The target is Antitoxin.

Target sequence: MDAISYTAARTNLAKTMEQVCEDHSPVIITRNKSQSVVMISLEDYEALQETAYLLRAPKNARRLLESVAELEQGGGQEKELLE

Starting binder sequence: SEKERKRALKILKKDIKQLKKDIKDSKGSKRKQEGYKESRELLKKMLKAVKKGEIKKAHRYQDKARKIAVKNELSDDLRISLVILRMIFLKMMS

Computed backbone of the complex, before any changes:
């Protein structure tokens, strides 16, 4: 996850918001160690809430974890040498 | 990658087939039946977009289908598949 300074975010707020939404990549905005926040698109936040909701049921959690493992194994098997 | 694309296509084909059954099985709720019908049309568009390599478009269809599934309280099976599809599309766009 990329981090930018408060000054950079303040100067380029609209562009930063556009990039976060378009790239689906949250950014950390730092002012000092105790005042960091995450900027995330509304769509990605809502999708995260849906995932969190589904994880409350053990059957759903197992299916999601199995699918994550399959996604990582598929790439890992062919890229094991490159690790 | 080609592996993610093939996995998305397999999930989409399975879900589109299951949604046909879900439409029939939800006759007791017009709201859910219309939700399943709309979801099936969106997944068909998603399938076409994935086949064409238009992954940003597929991601937008997934987002619409997620909102319909949540709003209409559609099956957990569909909602889980949509989460997995979103993960695949984001990985393909990264």

Every structure and every change in binding described here is a computed prediction, unconfirmed by measurement.

The binder's R66 rests against the target's E46, A47 and E50. Would R66Y make the binder hold the target any differently?

Prediction: Yes, far more weakly. No reliable bound structure emerges, so there are no new contacts to inspect. A positive side chain plausibly suits this acidic patch better than a neutral ring. The starting design remains the template, the best design so far.

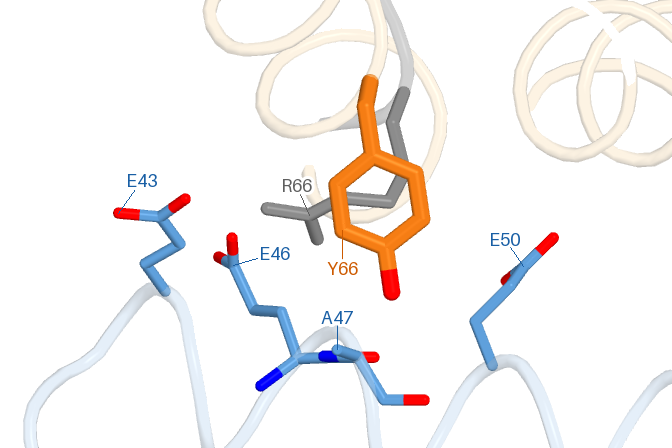
R66Y beside the target's E43, E46, A47 and E50, with the old side chain gray, the new one orange and target residues blue. Throughout, dashed lines are the polar contacts of just the one model drawn; only those that persist from model to model count as bonds in the text.

The binder's D77 forms a salt bridge with the target's R63, while its R79 bridges to E50 and lies against Y53 and L54. Does D77N+R79K retain less affinity than the template?

Prediction: No, about the same, and the template stays. N77 hydrogen-bonds to R63, and K79 keeps only L54. The new hydrogen bonding may offset the lost bridges.

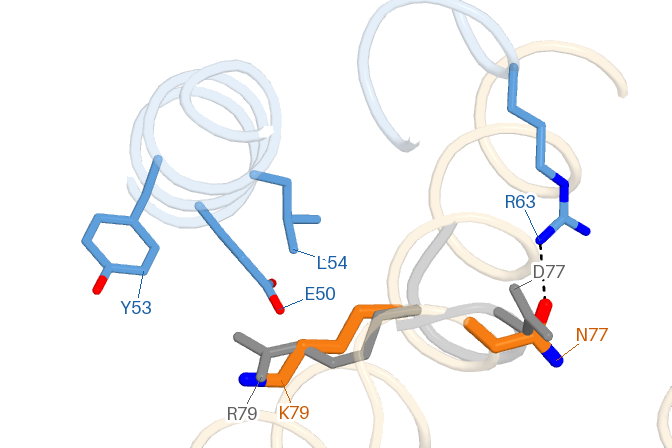
D77N+R79K with the target's E50, Y53, L54 and R63.

The binder's K14 has no lasting contact with the target. Do you think K14Q pushes affinity up or down?

Prediction: Neither, it seems. Q14 also stays clear of the target, which probably explains the indifference. We keep K14.

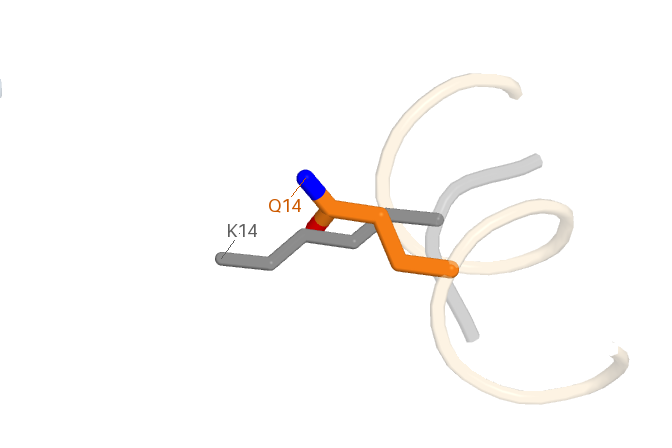
K14Q, with no target residue near enough to draw.

The binder's D76 hydrogen-bonds to the target's N60. Would D76E alter binding?

Prediction: Yes, it strengthens it. E76 keeps that bond and also reaches the target's L54, while the binder's D77 moves its salt bridge from R63 to K59. One extra methylene probably lets the side chain lean on the leucine while still serving its polar partner. D76E enters the template.

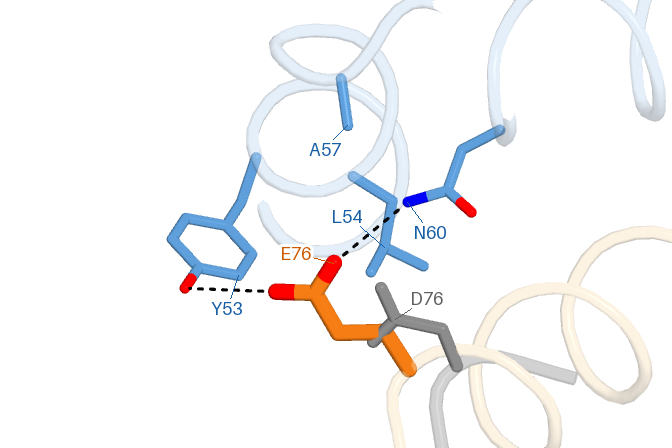
D76E with the target's Y53, L54, A57 and N60.

The binder's R7 pairs with the target's E70, and its R79 pairs with E50 and touches L54. Does R7K+R79Y hold less affinity than the template?

Prediction: Yes, far less, and both are dropped. The complex cannot be modelled with confidence. Tyrosine cannot form the bridge to E50, but the shorter reach of K7 could also matter.

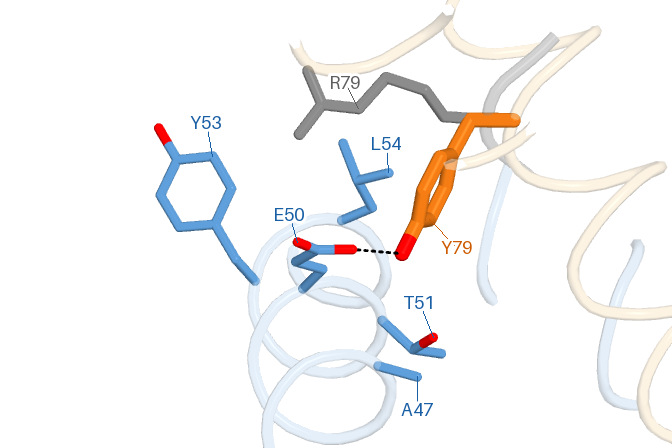
R79Y with the target's A47, E50, T51, Y53 and L54.

The binder's D77 now has a salt bridge with the target's K59 and a backbone hydrogen bond with R63. Which way would you expect D77Q to move affinity?

Prediction: Down, so D77 stays. Q77 only grazes R63. Neutral asparagine was tolerated here alongside R79K, so glutamine's extra length may matter as well as the missing charge.

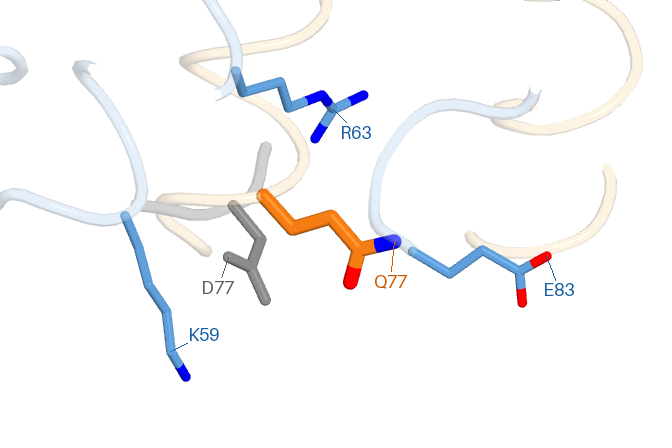
D77Q with the target's K59, R63 and E83.

The binder's E76 touches the target's L54 and hydrogen-bonds to N60. Would E76Q bind any differently from the template?

Prediction: No, essentially no differently. Q76 preserves both contacts, suggesting that this position needs reach and a polar tip more than a charge. E76 is retained.

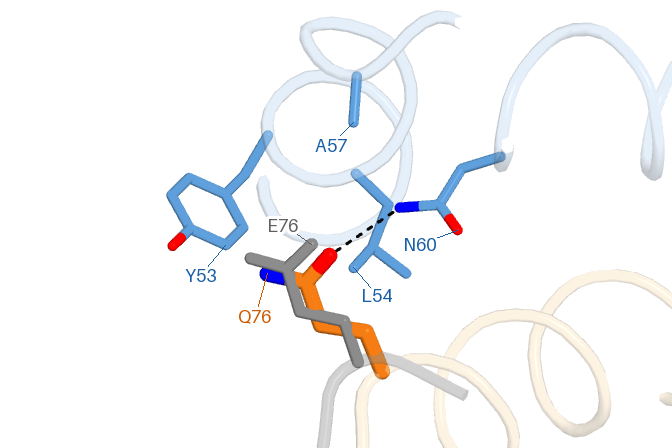
E76Q with the target's Y53, L54, A57 and N60.

The binder's V70 sits against the target's E50, and its I88 against L71. Does V70R+I88F give up affinity?

Prediction: No, it keeps about the same, and neither is adopted. R70 merely brushes the target's E46, Q49 and E50, without a salt bridge. F88 still meets L71, so one hydrophobic side chain apparently stands in for another.

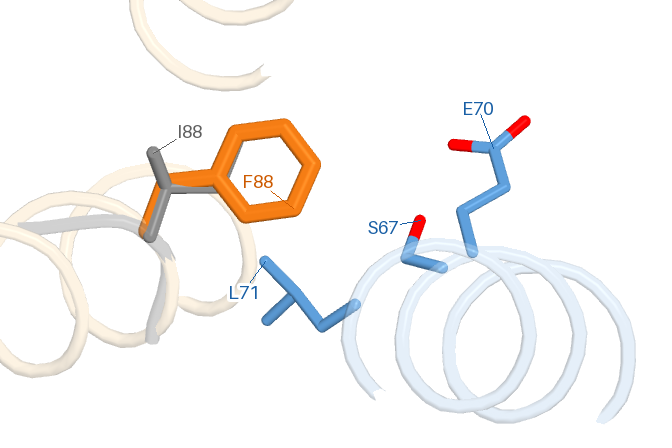
I88F with the target's S67, E70 and L71.

Consider the binder's V70 again, in contact with the target's E50. Would you say V70A raises or lowers affinity?

Prediction: Neither, and the template is unchanged. A70 hardly reaches E50, so valine's contact probably contributes little.

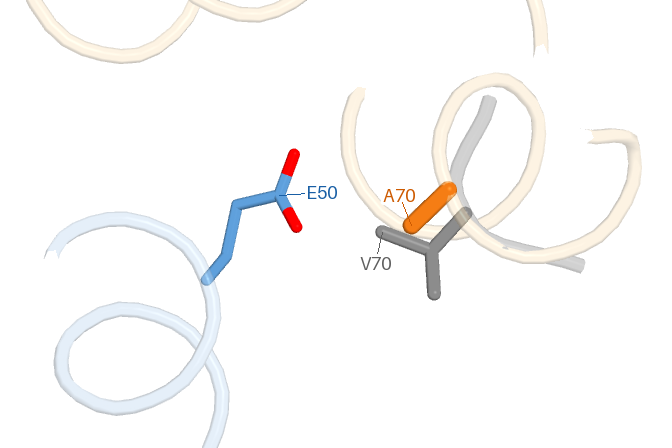
V70A with the target's E50.

The binder's I84 packs against the target's R63 and S67. Would I84L change how tightly the binder holds on?

Prediction: Yes, it binds more weakly. L84 touches L64 and S67, and the binder's D77 trades the target's K59 for R63. Leucine is the same size as isoleucine but branches farther out, which may unsettle the neighboring contacts. We keep I84.

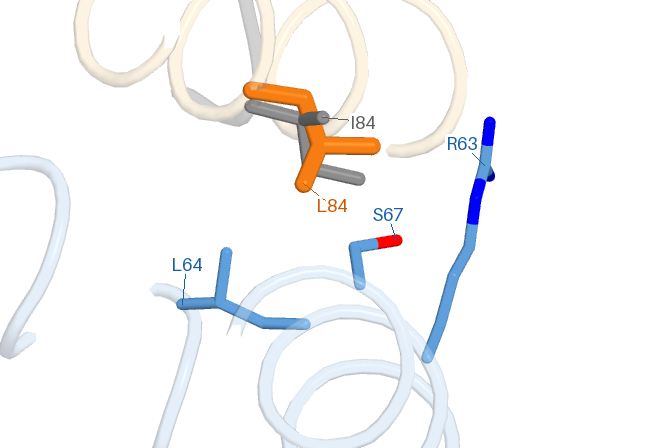
I84L with the target's R63, L64 and S67.

The binder's I80 contacts the target's L54, N60 and R63, and its V83 contacts T51. Does I80V+V83Q retain less affinity than the template?

Prediction: No, it holds more. V80 keeps all three neighbors and adds L64. Q83 lies along E50 and hydrogen-bonds to T51 and the backbone of A47, while the binder's D77 regains its bridge to R63. The amide may satisfy polar groups that valine could not, and the smaller V80 may seat better, though their shares cannot be separated. Both join the template.

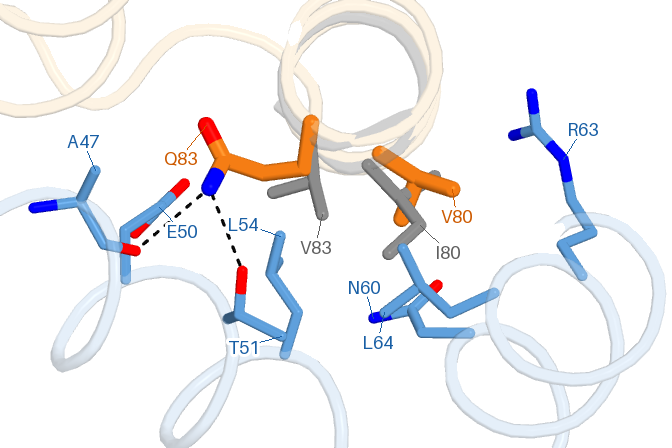
I80V+V83Q with the target's A47, E50, T51, L54, N60, R63 and L64.

The binder's R60 makes no persistent target contact. What is your guess for R60K, affinity up or down?

Prediction: Neither. K60 keeps the charge and likewise stays off the target. The binder's distant K3 picks up the target's G74 and G75, to no evident benefit, and R60 stays.

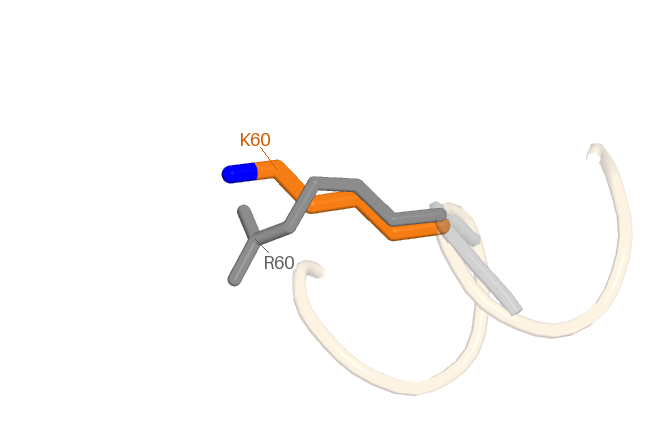
R60K, with no target residue in drawing range.

The binder's E76 now hydrogen-bonds to the target's Y53 and N60, and its Q83 engages A47, E50 and T51. Would E76V+Q83A make a difference to binding?

Prediction: Yes, it weakens it greatly, and both are discarded. V76 scarcely reaches N60, and A83 only skims T51, L54 and L64. Losing the side-chain hydrogen bonds at both sites is the likely cause, though we cannot tell which loss costs more.

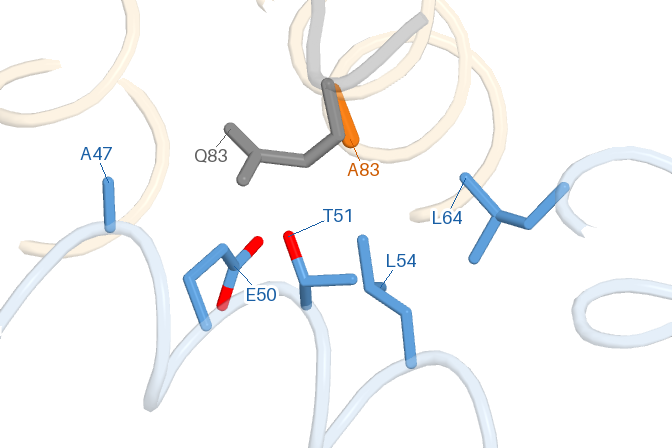
Q83A with the target's A47, E50, T51, L54 and L64.

The binder's K91 leans on the target's L71 and hydrogen-bonds to its backbone. Does K91W keep less affinity than the template?

Prediction: No, about as much. W91 loses the hydrogen bond but covers L71 and E72, so its broad ring may compensate. K91 remains.

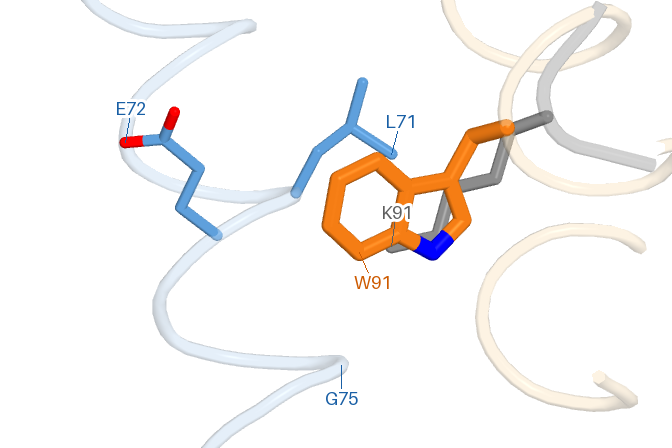
K91W with the target's L71, E72 and G75.

The binder's R79 bridges to the target's E50 and touches Y53 and L54, while its S81 hydrogen-bonds to R63. Where do you expect R79Y+S81D to take affinity?

Prediction: Far down, and the template stands. No dependable bound arrangement is found. Both variants carrying Y79 fare this way, whereas the one with K79 was tolerated, hinting that a flexible, positive side chain suits the site. Still, R79Y is never tested alone.

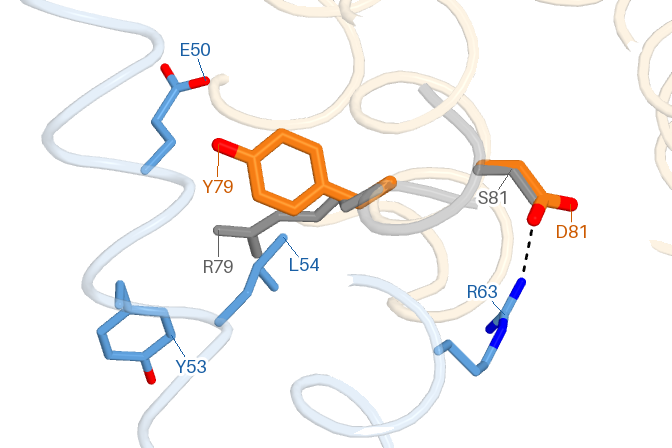
R79Y+S81D with the target's E50, Y53, L54 and R63.

In the present template, the binder's R66 still lies against the target's E46, A47 and E50. Would R66Y alter binding in this setting?

Prediction: Yes, it weakens it, though less severely than in the starting design. Y66 touches E50 and hydrogen-bonds to the backbone of E46. That apparently does not replace a positive charge among glutamates, so R66 stays.

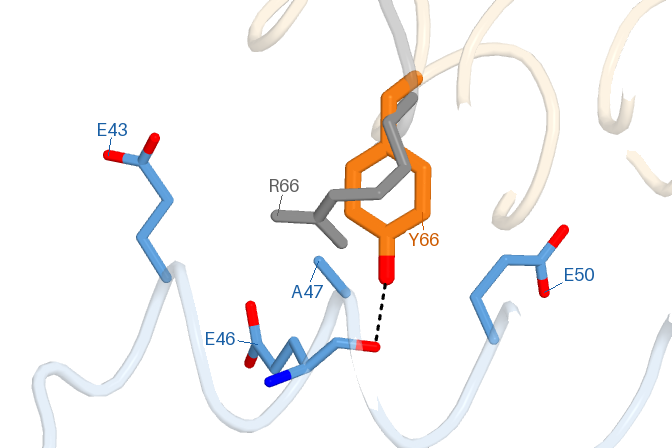
R66Y with the target's E43, E46, A47 and E50.

The binder's H59 rests on H24, in a loop of the target. Does H59I retain less affinity than the template?

Prediction: No, it holds more. I59 still touches H24, and the binder's K56 gains salt bridges to the target's E22 and D23. Isoleucine may fit the histidine ring more snugly and bring K56 within reach of those acids. H59I is carried forward.

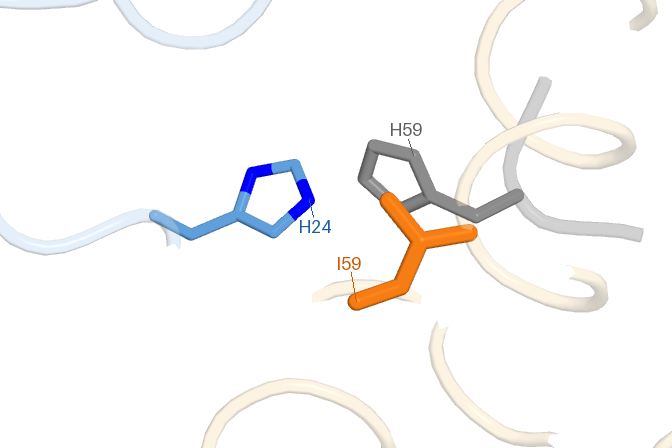
H59I with the target's H24.

The binder's D63 touches the target's E43, placing two negative charges close together. Do you think D63R sends affinity up or down?

Prediction: Down, so D63 is kept. The binder's new R63 does form a salt bridge with E43, but its K56 and M93 both lose the target's D23. Those losses may outweigh the gain, and with the binder's R66 and K67 already nearby, E43 may have little use for another positive partner.

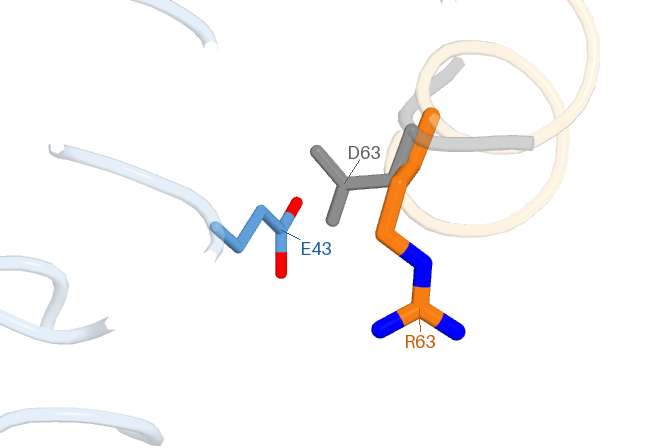
D63R with the target's E43.

The binder's K67 pairs with the target's E43, and its V80 nestles among L54, N60, R63 and L64. Would K67F+V80K bind differently from the template?

Prediction: Yes, far more weakly, and neither is kept. F67 has no stable target contact. K80 touches L54 and hydrogen-bonds to N60 but leaves R63 and L64. The binder's R7 and R66 also lose their bridges to E70 and E43. Lysine probably fits poorly between leucines and an arginine, but the loss of K67 may contribute too.

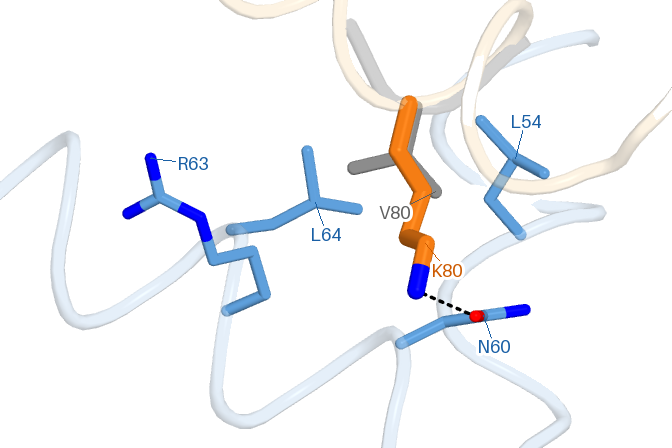
V80K with the target's L54, N60, R63 and L64.

The best design overall is the template carrying H59I+D76E+I80V+V83Q. It is predicted to bind far more strongly than the starting design, with a confidently modelled interface.

Final sequence: SEKERKRALKILKKDIKQLKKDIKDSKGSKRKQEGYKESRELLKKMLKAVKKGEIKKAIRYQDKARKIAVKNELSEDLRVSLQILRMIFLKMMS

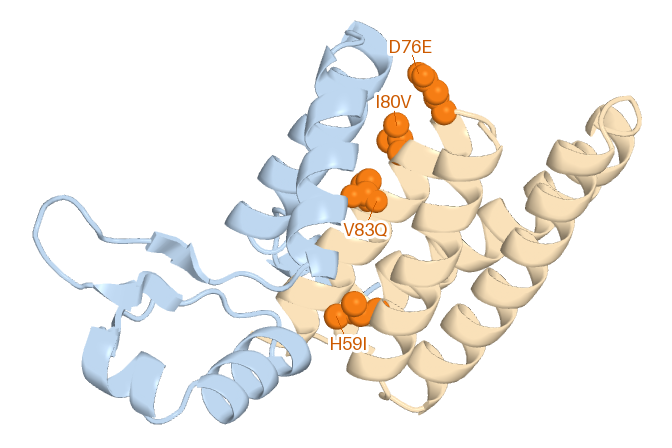
The final complex, with the target pale blue, the binder pale orange and the side chains that differ from the start as orange spheres.

What, then, does this target want? The predictions favor an interface carried mainly by the binder's fourth helix. Compact, branched V80 and I84 fit the target's surface around L54, L64 and S67, and hydrophobic M87 and I88 meet V68 and L71. Alongside them, the models favor a long polar side chain at binder position 76 for the target's N60, a short one at 77 for R63, and glutamine at 83, adopted together with V80, for T51 and the backbone of A47.

Positive side chains face the target's acids: the binder's R66 and K67 at E43, R79 at E50, R86 at D44, R7 at E70, and K56 at E22 and D23. Isoleucine is preferred to histidine at binder position 59, against the target's H24. Binder positions 14, 60, 70, 88 and 91 tolerate the substitutions tried.

The predictions argue against tyrosine at binder position 66, glutamine at 77, leucine at 84, and arginine at 63 despite its new salt bridge. On the less certain evidence of paired substitutions, they also disfavor tyrosine at 79, lysine at 80 together with phenylalanine at 67, and short nonpolar side chains at both 76 and 83.